The target was the sulfur reduction protein DsrE from Nitrospirales.

Target sequence: MTPAILFLIRSDPTSTHRSIEGLRIALSFLASWESAHVILVNHAVALLSKDIDNMCDSDTLEKLLPTFKDMETPFYVEKEASRQIDFDPGFSIHPISHAQISDMIAHTSYSMVF

Starting minibinder sequence: MLKIKEDDGYGIPTFELEDNEELIIVKGEPPFFLVIREEDGKYYSTIYKFNENGEVVEKEEKQVSREEAFDLLIKKYRKWKAKQ

All structures and changes in binding described here were predicted by computer, and none was measured.

The first mutant had glutamine in place of the binder's Tyr10, threonine in place of Glu22 and leucine in place of Val26. On the target, Tyr10 had rested against Val41, His98, Ile101 and Ile105, Glu22 had bonded to His17 and Arg18, and Val26 had touched Tyr110. Predicted affinity fell. The binder shifted, Leu26 still reached Tyr110, Thr22 met Phe114, and Gln10 found no lasting partner. Losing both an aromatic contact and a salt bridge probably contributed.

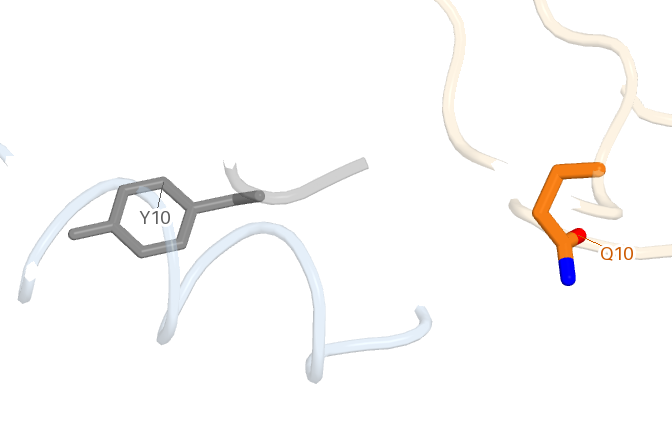
Glutamine in place of Tyr10, overlaid on the new pose, with the old side chain gray, the new one orange and no target residue (blue in other close-ups) near enough to draw. Here and below, any dashes link polar atoms that lie close in one sampled model; a bond that most other predictions lack is treated as absent in the text.

The next mutant had valine in place of the same Tyr10, isoleucine in place of Val26 and tyrosine in place of Lys76, a helix residue that grazed the target's Tyr110. It was strongly disfavored by the calculation. No reliable binding pose emerged, although valine, like glutamine, may have been a poor substitute for the broad ring at position 10.

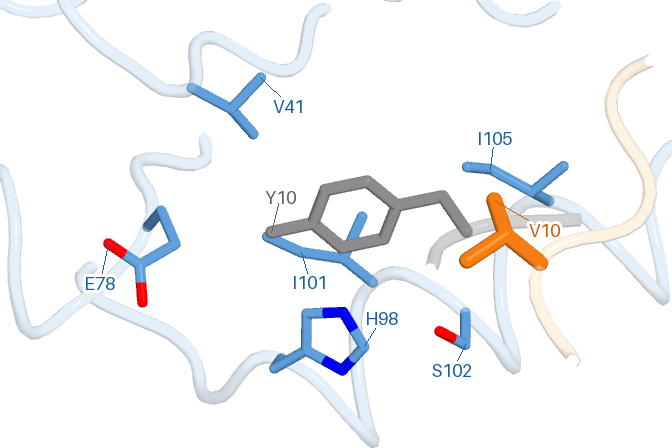
Valine in place of Tyr10, overlaid on the earlier pose beside target Val41, His98, Ile101 and Ile105.

Valine was then tested in place of Leu23, a binder strand residue in marginal contact with the target's Arg18 and Val113. The modelled interaction got stronger, and this became the best design so far. Val23 remained peripheral, while the binder's Tyr10 gained contact with target Ser102. Valine's preference for strands may have helped.

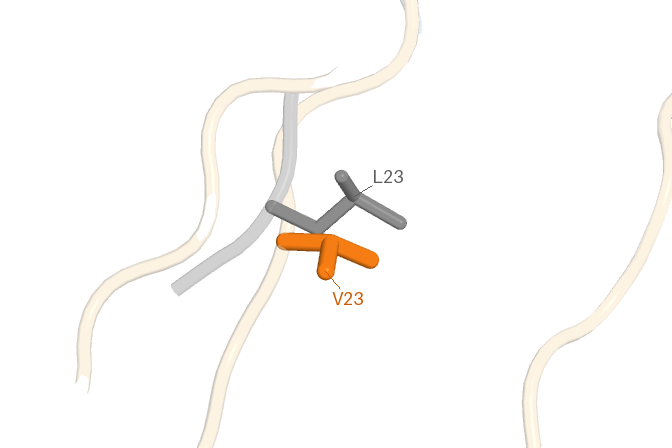
Valine in place of Leu23, with no target residue near enough to draw.

In the binder's helix, phenylalanine was put in place of Leu73 and asparagine in place of Tyr77. Leu73 had touched the target's Met112, while Tyr77 had lain against Ile5, Phe29 and Tyr110 and hydrogen-bonded to Glu34. The mutant was expected to be a much weaker binder. It could not be placed with confidence. Small, polar asparagine probably suited this hydrophobic patch poorly, though Phe73 may also have crowded it.

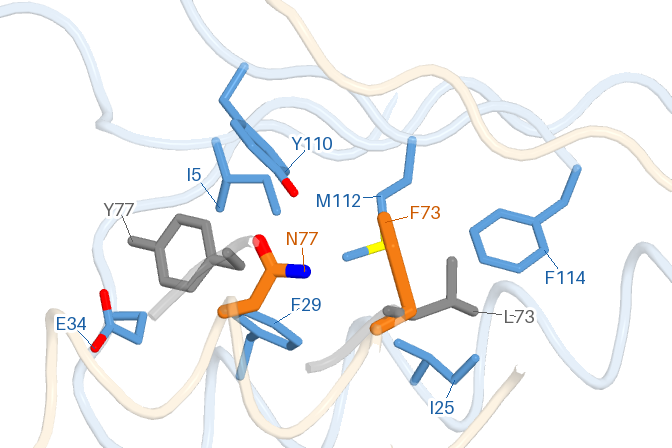
Asparagine in place of Tyr77 and phenylalanine in place of Leu73, overlaid on the earlier pose near target Ile5, Phe29, Tyr110 and Met112.

Another mutant combined phenylalanine in place of Ile25, tyrosine in place of Phe70 and phenylalanine in place of Tyr77. The binder's Ile25 had paired backbones with target Val113, Phe70 had touched target Glu21 and Ile25, and Tyr77 had covered the patch around Phe29. Predicted affinity rose, and all three mutations were carried forward. Phe25 preserved the pairing, and Phe77 kept the hydrophobic contacts without the bond to Glu34. Tyr70 hydrogen-bonded to the target's His17 and also reached Arg18 and Phe114, while the binder's Asp71 gained a salt bridge to Arg24. Tyr70's wider reach was a plausible but unisolated cause.

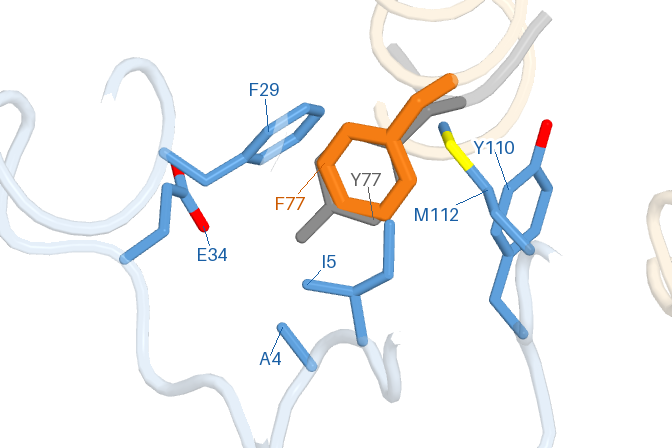
Phenylalanine in place of Tyr77, with target Ile5, Phe29, Glu34 and Tyr110.

Asparagine was introduced in place of the binder's Lys27, which had hydrogen-bonded to the target backbone at Ile105 and Thr108 and paired its own backbone with Ser111. Predicted affinity was essentially unchanged, and lysine was retained. Asn27 kept only the Ser111 pairing, suggesting that the lysine's other bonds added little.

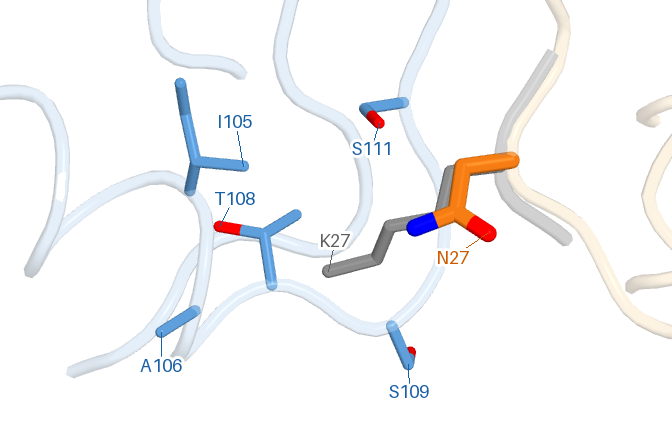
Asparagine in place of Lys27, with target Ile105, Thr108 and Ser111.

Asparagine in place of Lys27 was next combined with alanine in place of Glu22 and isoleucine in place of Tyr70. Glu22 had bonded to the target's Thr16 and Arg18, and Tyr70 had spanned His17 to Phe114. The modelled interaction got much weaker. Ala22 touched Phe114, Ile70 only brushed target Ile25 and Ser28, and Asn27 lost the Ser111 pairing. Since Asn27 alone had been tolerated, losing the acid, the ring or both was the likelier cause.

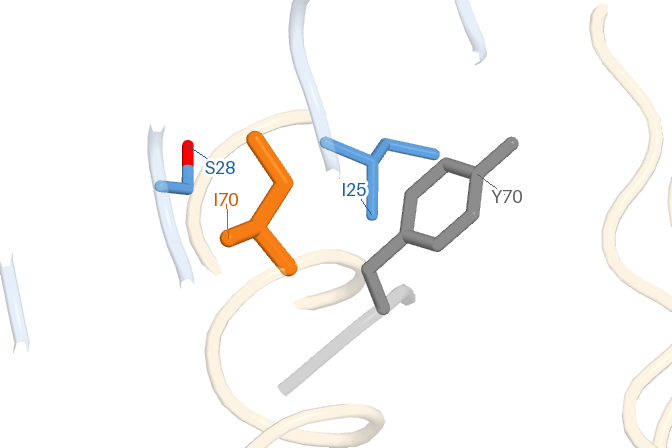
Isoleucine in place of Tyr70, overlaid on the new pose near target Ile25 and Ser28.

The following mutant had leucine in place of the binder's Ile24, which lay against target Arg18 and Phe114, and glutamate in place of Asp71, the partner of target Arg24. The pair was expected to reduce affinity sharply. Neither new residue held a steady contact, and the binder's Glu22 lost its bonds to Thr16 and Arg18. Both mutations preserved chemical character, so shape and reach probably mattered.

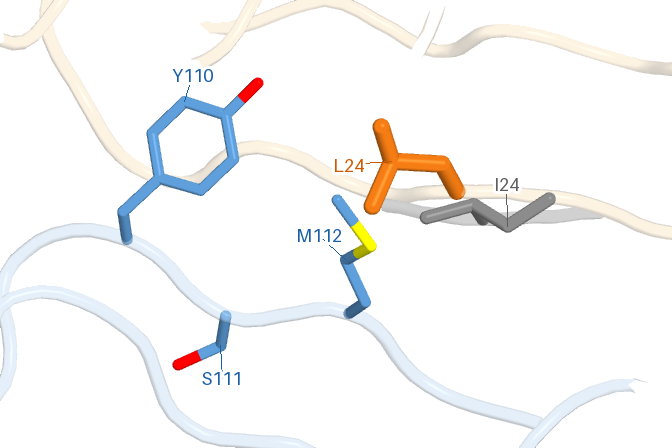
Leucine in place of Ile24, overlaid on the new pose near target Tyr110, Ser111 and Met112.

Arginine in place of Lys27 was tested with leucine in place of Asp71 and methionine in place of Ile74. Lys27 and Asp71 had made the polar contacts already described, and Ile74 had touched the target's Ile25 and Phe29. The calculation disfavored this mutant. Arg27 kept only the backbone pairing, Leu71 had no stable partner, and Met74 retained just Phe29. Loss of the bridge to target Arg24 and thinner packing may both have contributed.

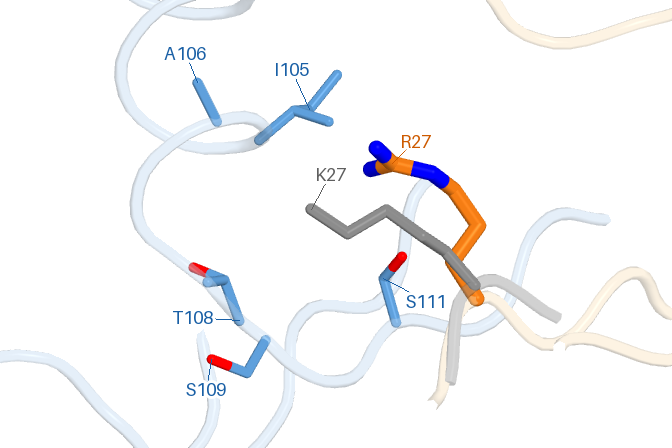
Arginine in place of Lys27, with target Ile105, Thr108 and Ser111.

The binder's pairing strand then received phenylalanine in place of Val23, at the fringe of target Arg18 and Val113, and lysine in place of Val26, which touched Tyr110. Predicted affinity fell steeply. With no dependable pose to inspect, one could only infer that added bulk or charge had disturbed the strand.

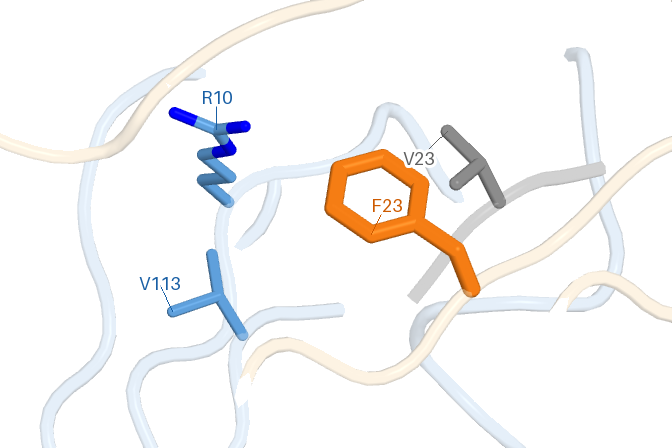
Phenylalanine in place of Val23, overlaid on the earlier pose near target Arg10 and Val113.

A further mutant had asparagine in place of Glu22, the partner of target Thr16 and Arg18, and tryptophan in place of Arg78, which skimmed target Ser32. It was expected to be a far weaker binder. Asn22 hydrogen-bonded to Arg18 and Trp78 reached Phe29 and Glu34, but the binder moved, and its Tyr10, Ile12 and Pro13 lost contacts. The missing charge or the bulky indole may have driven the shift.

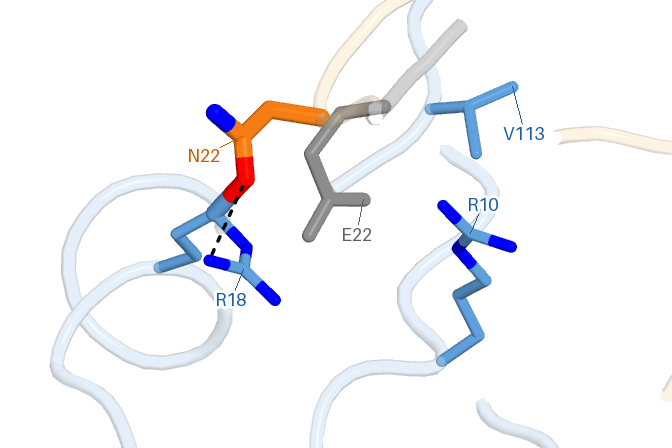
Asparagine in place of Glu22, overlaid on the new pose near target Arg10, Arg18 and Val113.

Tyrosine was put in place of the binder's Phe32, which lightly touched target Tyr110, and valine in place of Tyr70, the hydrogen-bond partner of His17. The modelled interaction got weaker. Tyr32 gained a hydrogen bond to Tyr110, but Val70 only grazed target Arg24, Ile25 and Ser28. Like isoleucine, valine seemed too short to do the ring's work.

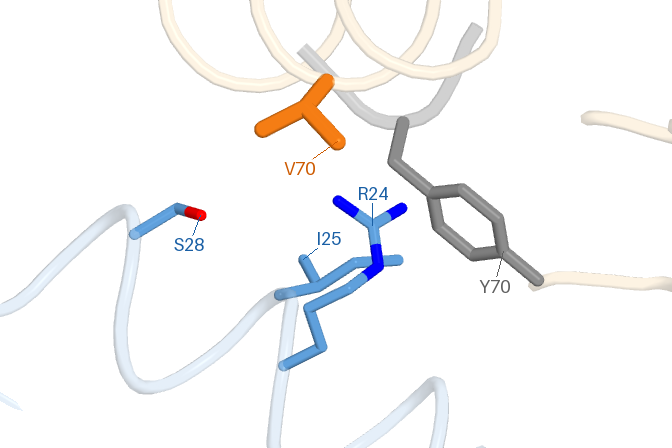
Valine in place of Tyr70, overlaid on the new pose near target Arg24, Ile25 and Ser28.

Phenylalanine in place of Tyr70 was accompanied by leucine in place of Ile12 and leucine in place of Phe25. Tyr70 had bonded to the target's His17, and the other two had contacted Val113. These mutations were expected to reduce affinity. Leu25 kept the backbone pairing, Leu12 made only glancing contacts, and Phe70 touched just target Glu21 and Ile25. This was consistent with a role for the tyrosine hydroxyl, without isolating it.

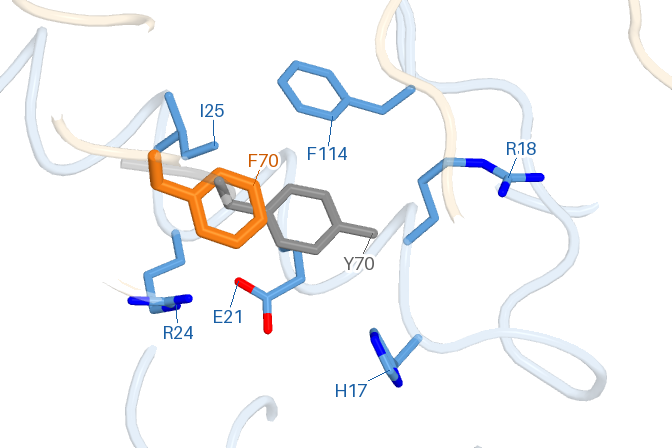
Phenylalanine in place of Tyr70, with target His17, Arg18, Glu21, Ile25 and Phe114.

Serine was tested in place of Thr14, a binder strand residue just within reach of the target's Arg10. The calculation showed no clear preference, and threonine stayed. Ser14 made the same faint contact, so the methyl group appeared dispensable.

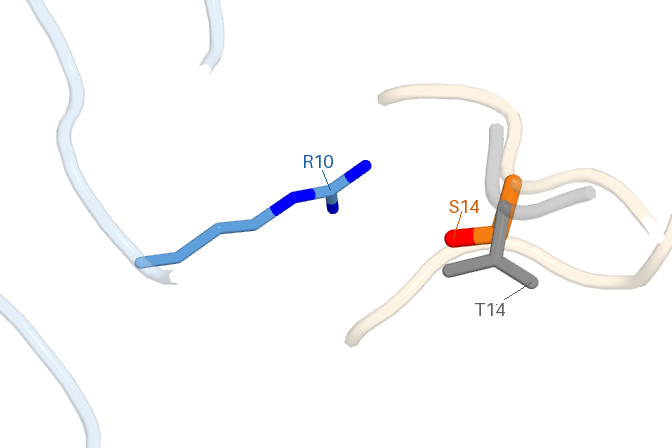
Serine in place of Thr14, with target Arg10.

The next mutant had tyrosine in place of the binder's Phe33 and threonine in place of Ser65, neither of which had consistently touched the target. It was favored by the calculation and became the best design so far. The new residues also lacked steady target contacts, leaving the gain unexplained.

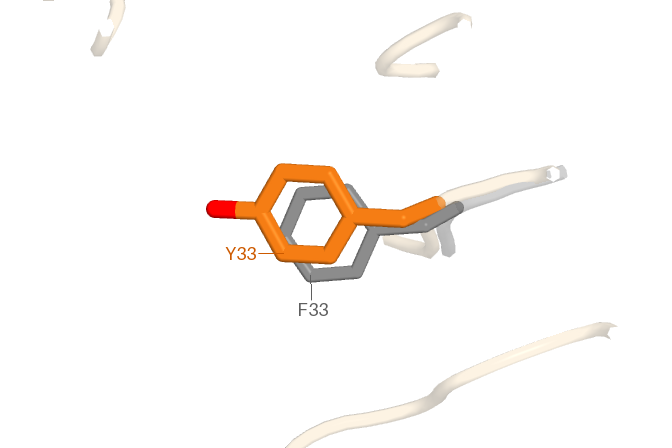
Tyrosine in place of Phe33, with no target residue near enough to draw.

Leucine alone was then put in place of the binder's Phe32, at the margin of target Tyr110. Predicted affinity dropped sharply. Leu32 made no lasting contact, the binder's Val26 left Tyr110, and its Arg66 lost a salt bridge to target Asp57. The ring may have supported the neighboring strand, a role its slight target contact would not reveal.

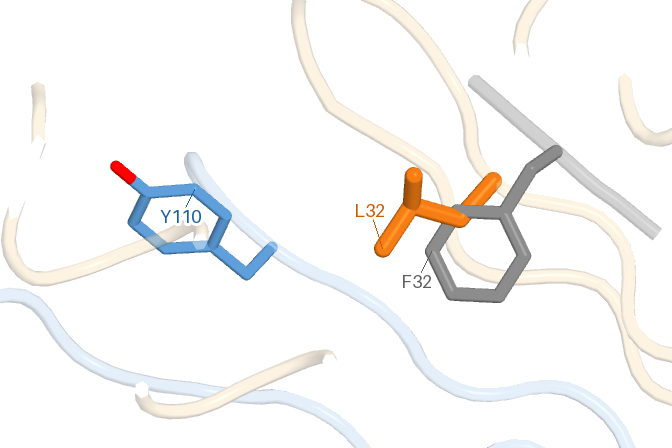
Leucine in place of Phe32, with target Tyr110.

Isoleucine in place of Phe25 was combined with methionine in place of Gly28 and isoleucine in place of Val35. Phe25 had paired with the target's Val113, Gly28 had skirted Ser109 and Tyr110, and Val35 had no steady target contact. The mutant was strongly disfavored by the calculation. Ile25 kept the pairing, Met28 met Tyr110 and Ile35 stayed clear, but the binder's Pro13 and Arg66 lost bonds to target Arg10 and Asp57. Replacing a flexible loop glycine may have strained the binder, though no mutation could be singled out.

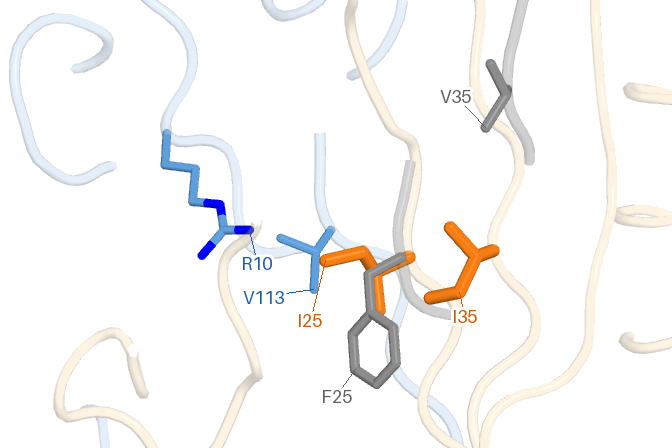
Isoleucine in place of Phe25 and in place of Val35, with target Arg10 and Val113.

The best design overall carried Val23, Phe25, Tyr33, Thr65, Tyr70 and Phe77. It had a confidently modelled interface and was expected to be a much stronger binder than the starting design.

Final sequence: MLKIKEDDGYGIPTFELEDNEEVIFVKGEPPFYLVIREEDGKYYSTIYKFNENGEVVEKEEKQVTREEAYDLLIKKFRKWKAKQ

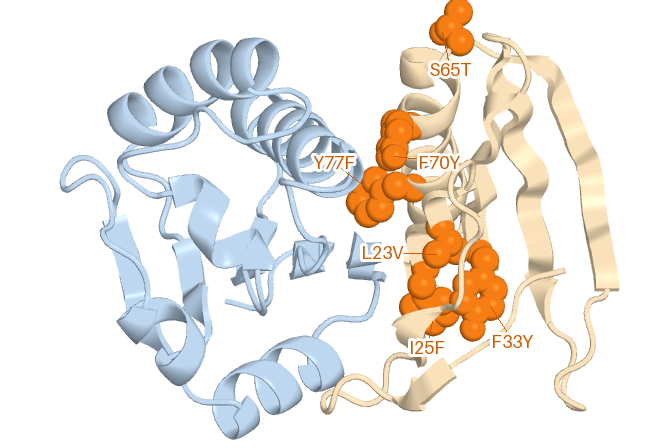
The final complex, with the target pale blue, the binder pale orange and the side chains that differ from the start as orange spheres.

The predictions favored a binder strand whose backbone at positions 25 and 27 paired with the target's Val113 and Ser111, with branched hydrophobic residues at 23, 24 and 26. They favored aromatic rings at three sites: Tyr10 against the target surface around His98 and Ile105, Tyr70 beside His17 and Phe114, and Phe77 against Ile5, Phe29 and Tyr110. The binder's Leu73 and Ile74 extended this packing, while Glu22 and Asp71 supplied acids for the target's Arg18 and Arg24. Binder positions 14 and 27 tolerated serine and asparagine, respectively.

The calculations argued against leucine in place of the binder's Phe32. They also disfavored mutants that removed the rings at 10, 70 or 77, altered either acid, or added bulk or charge to the pairing strand, although those mutations were tested only in combination.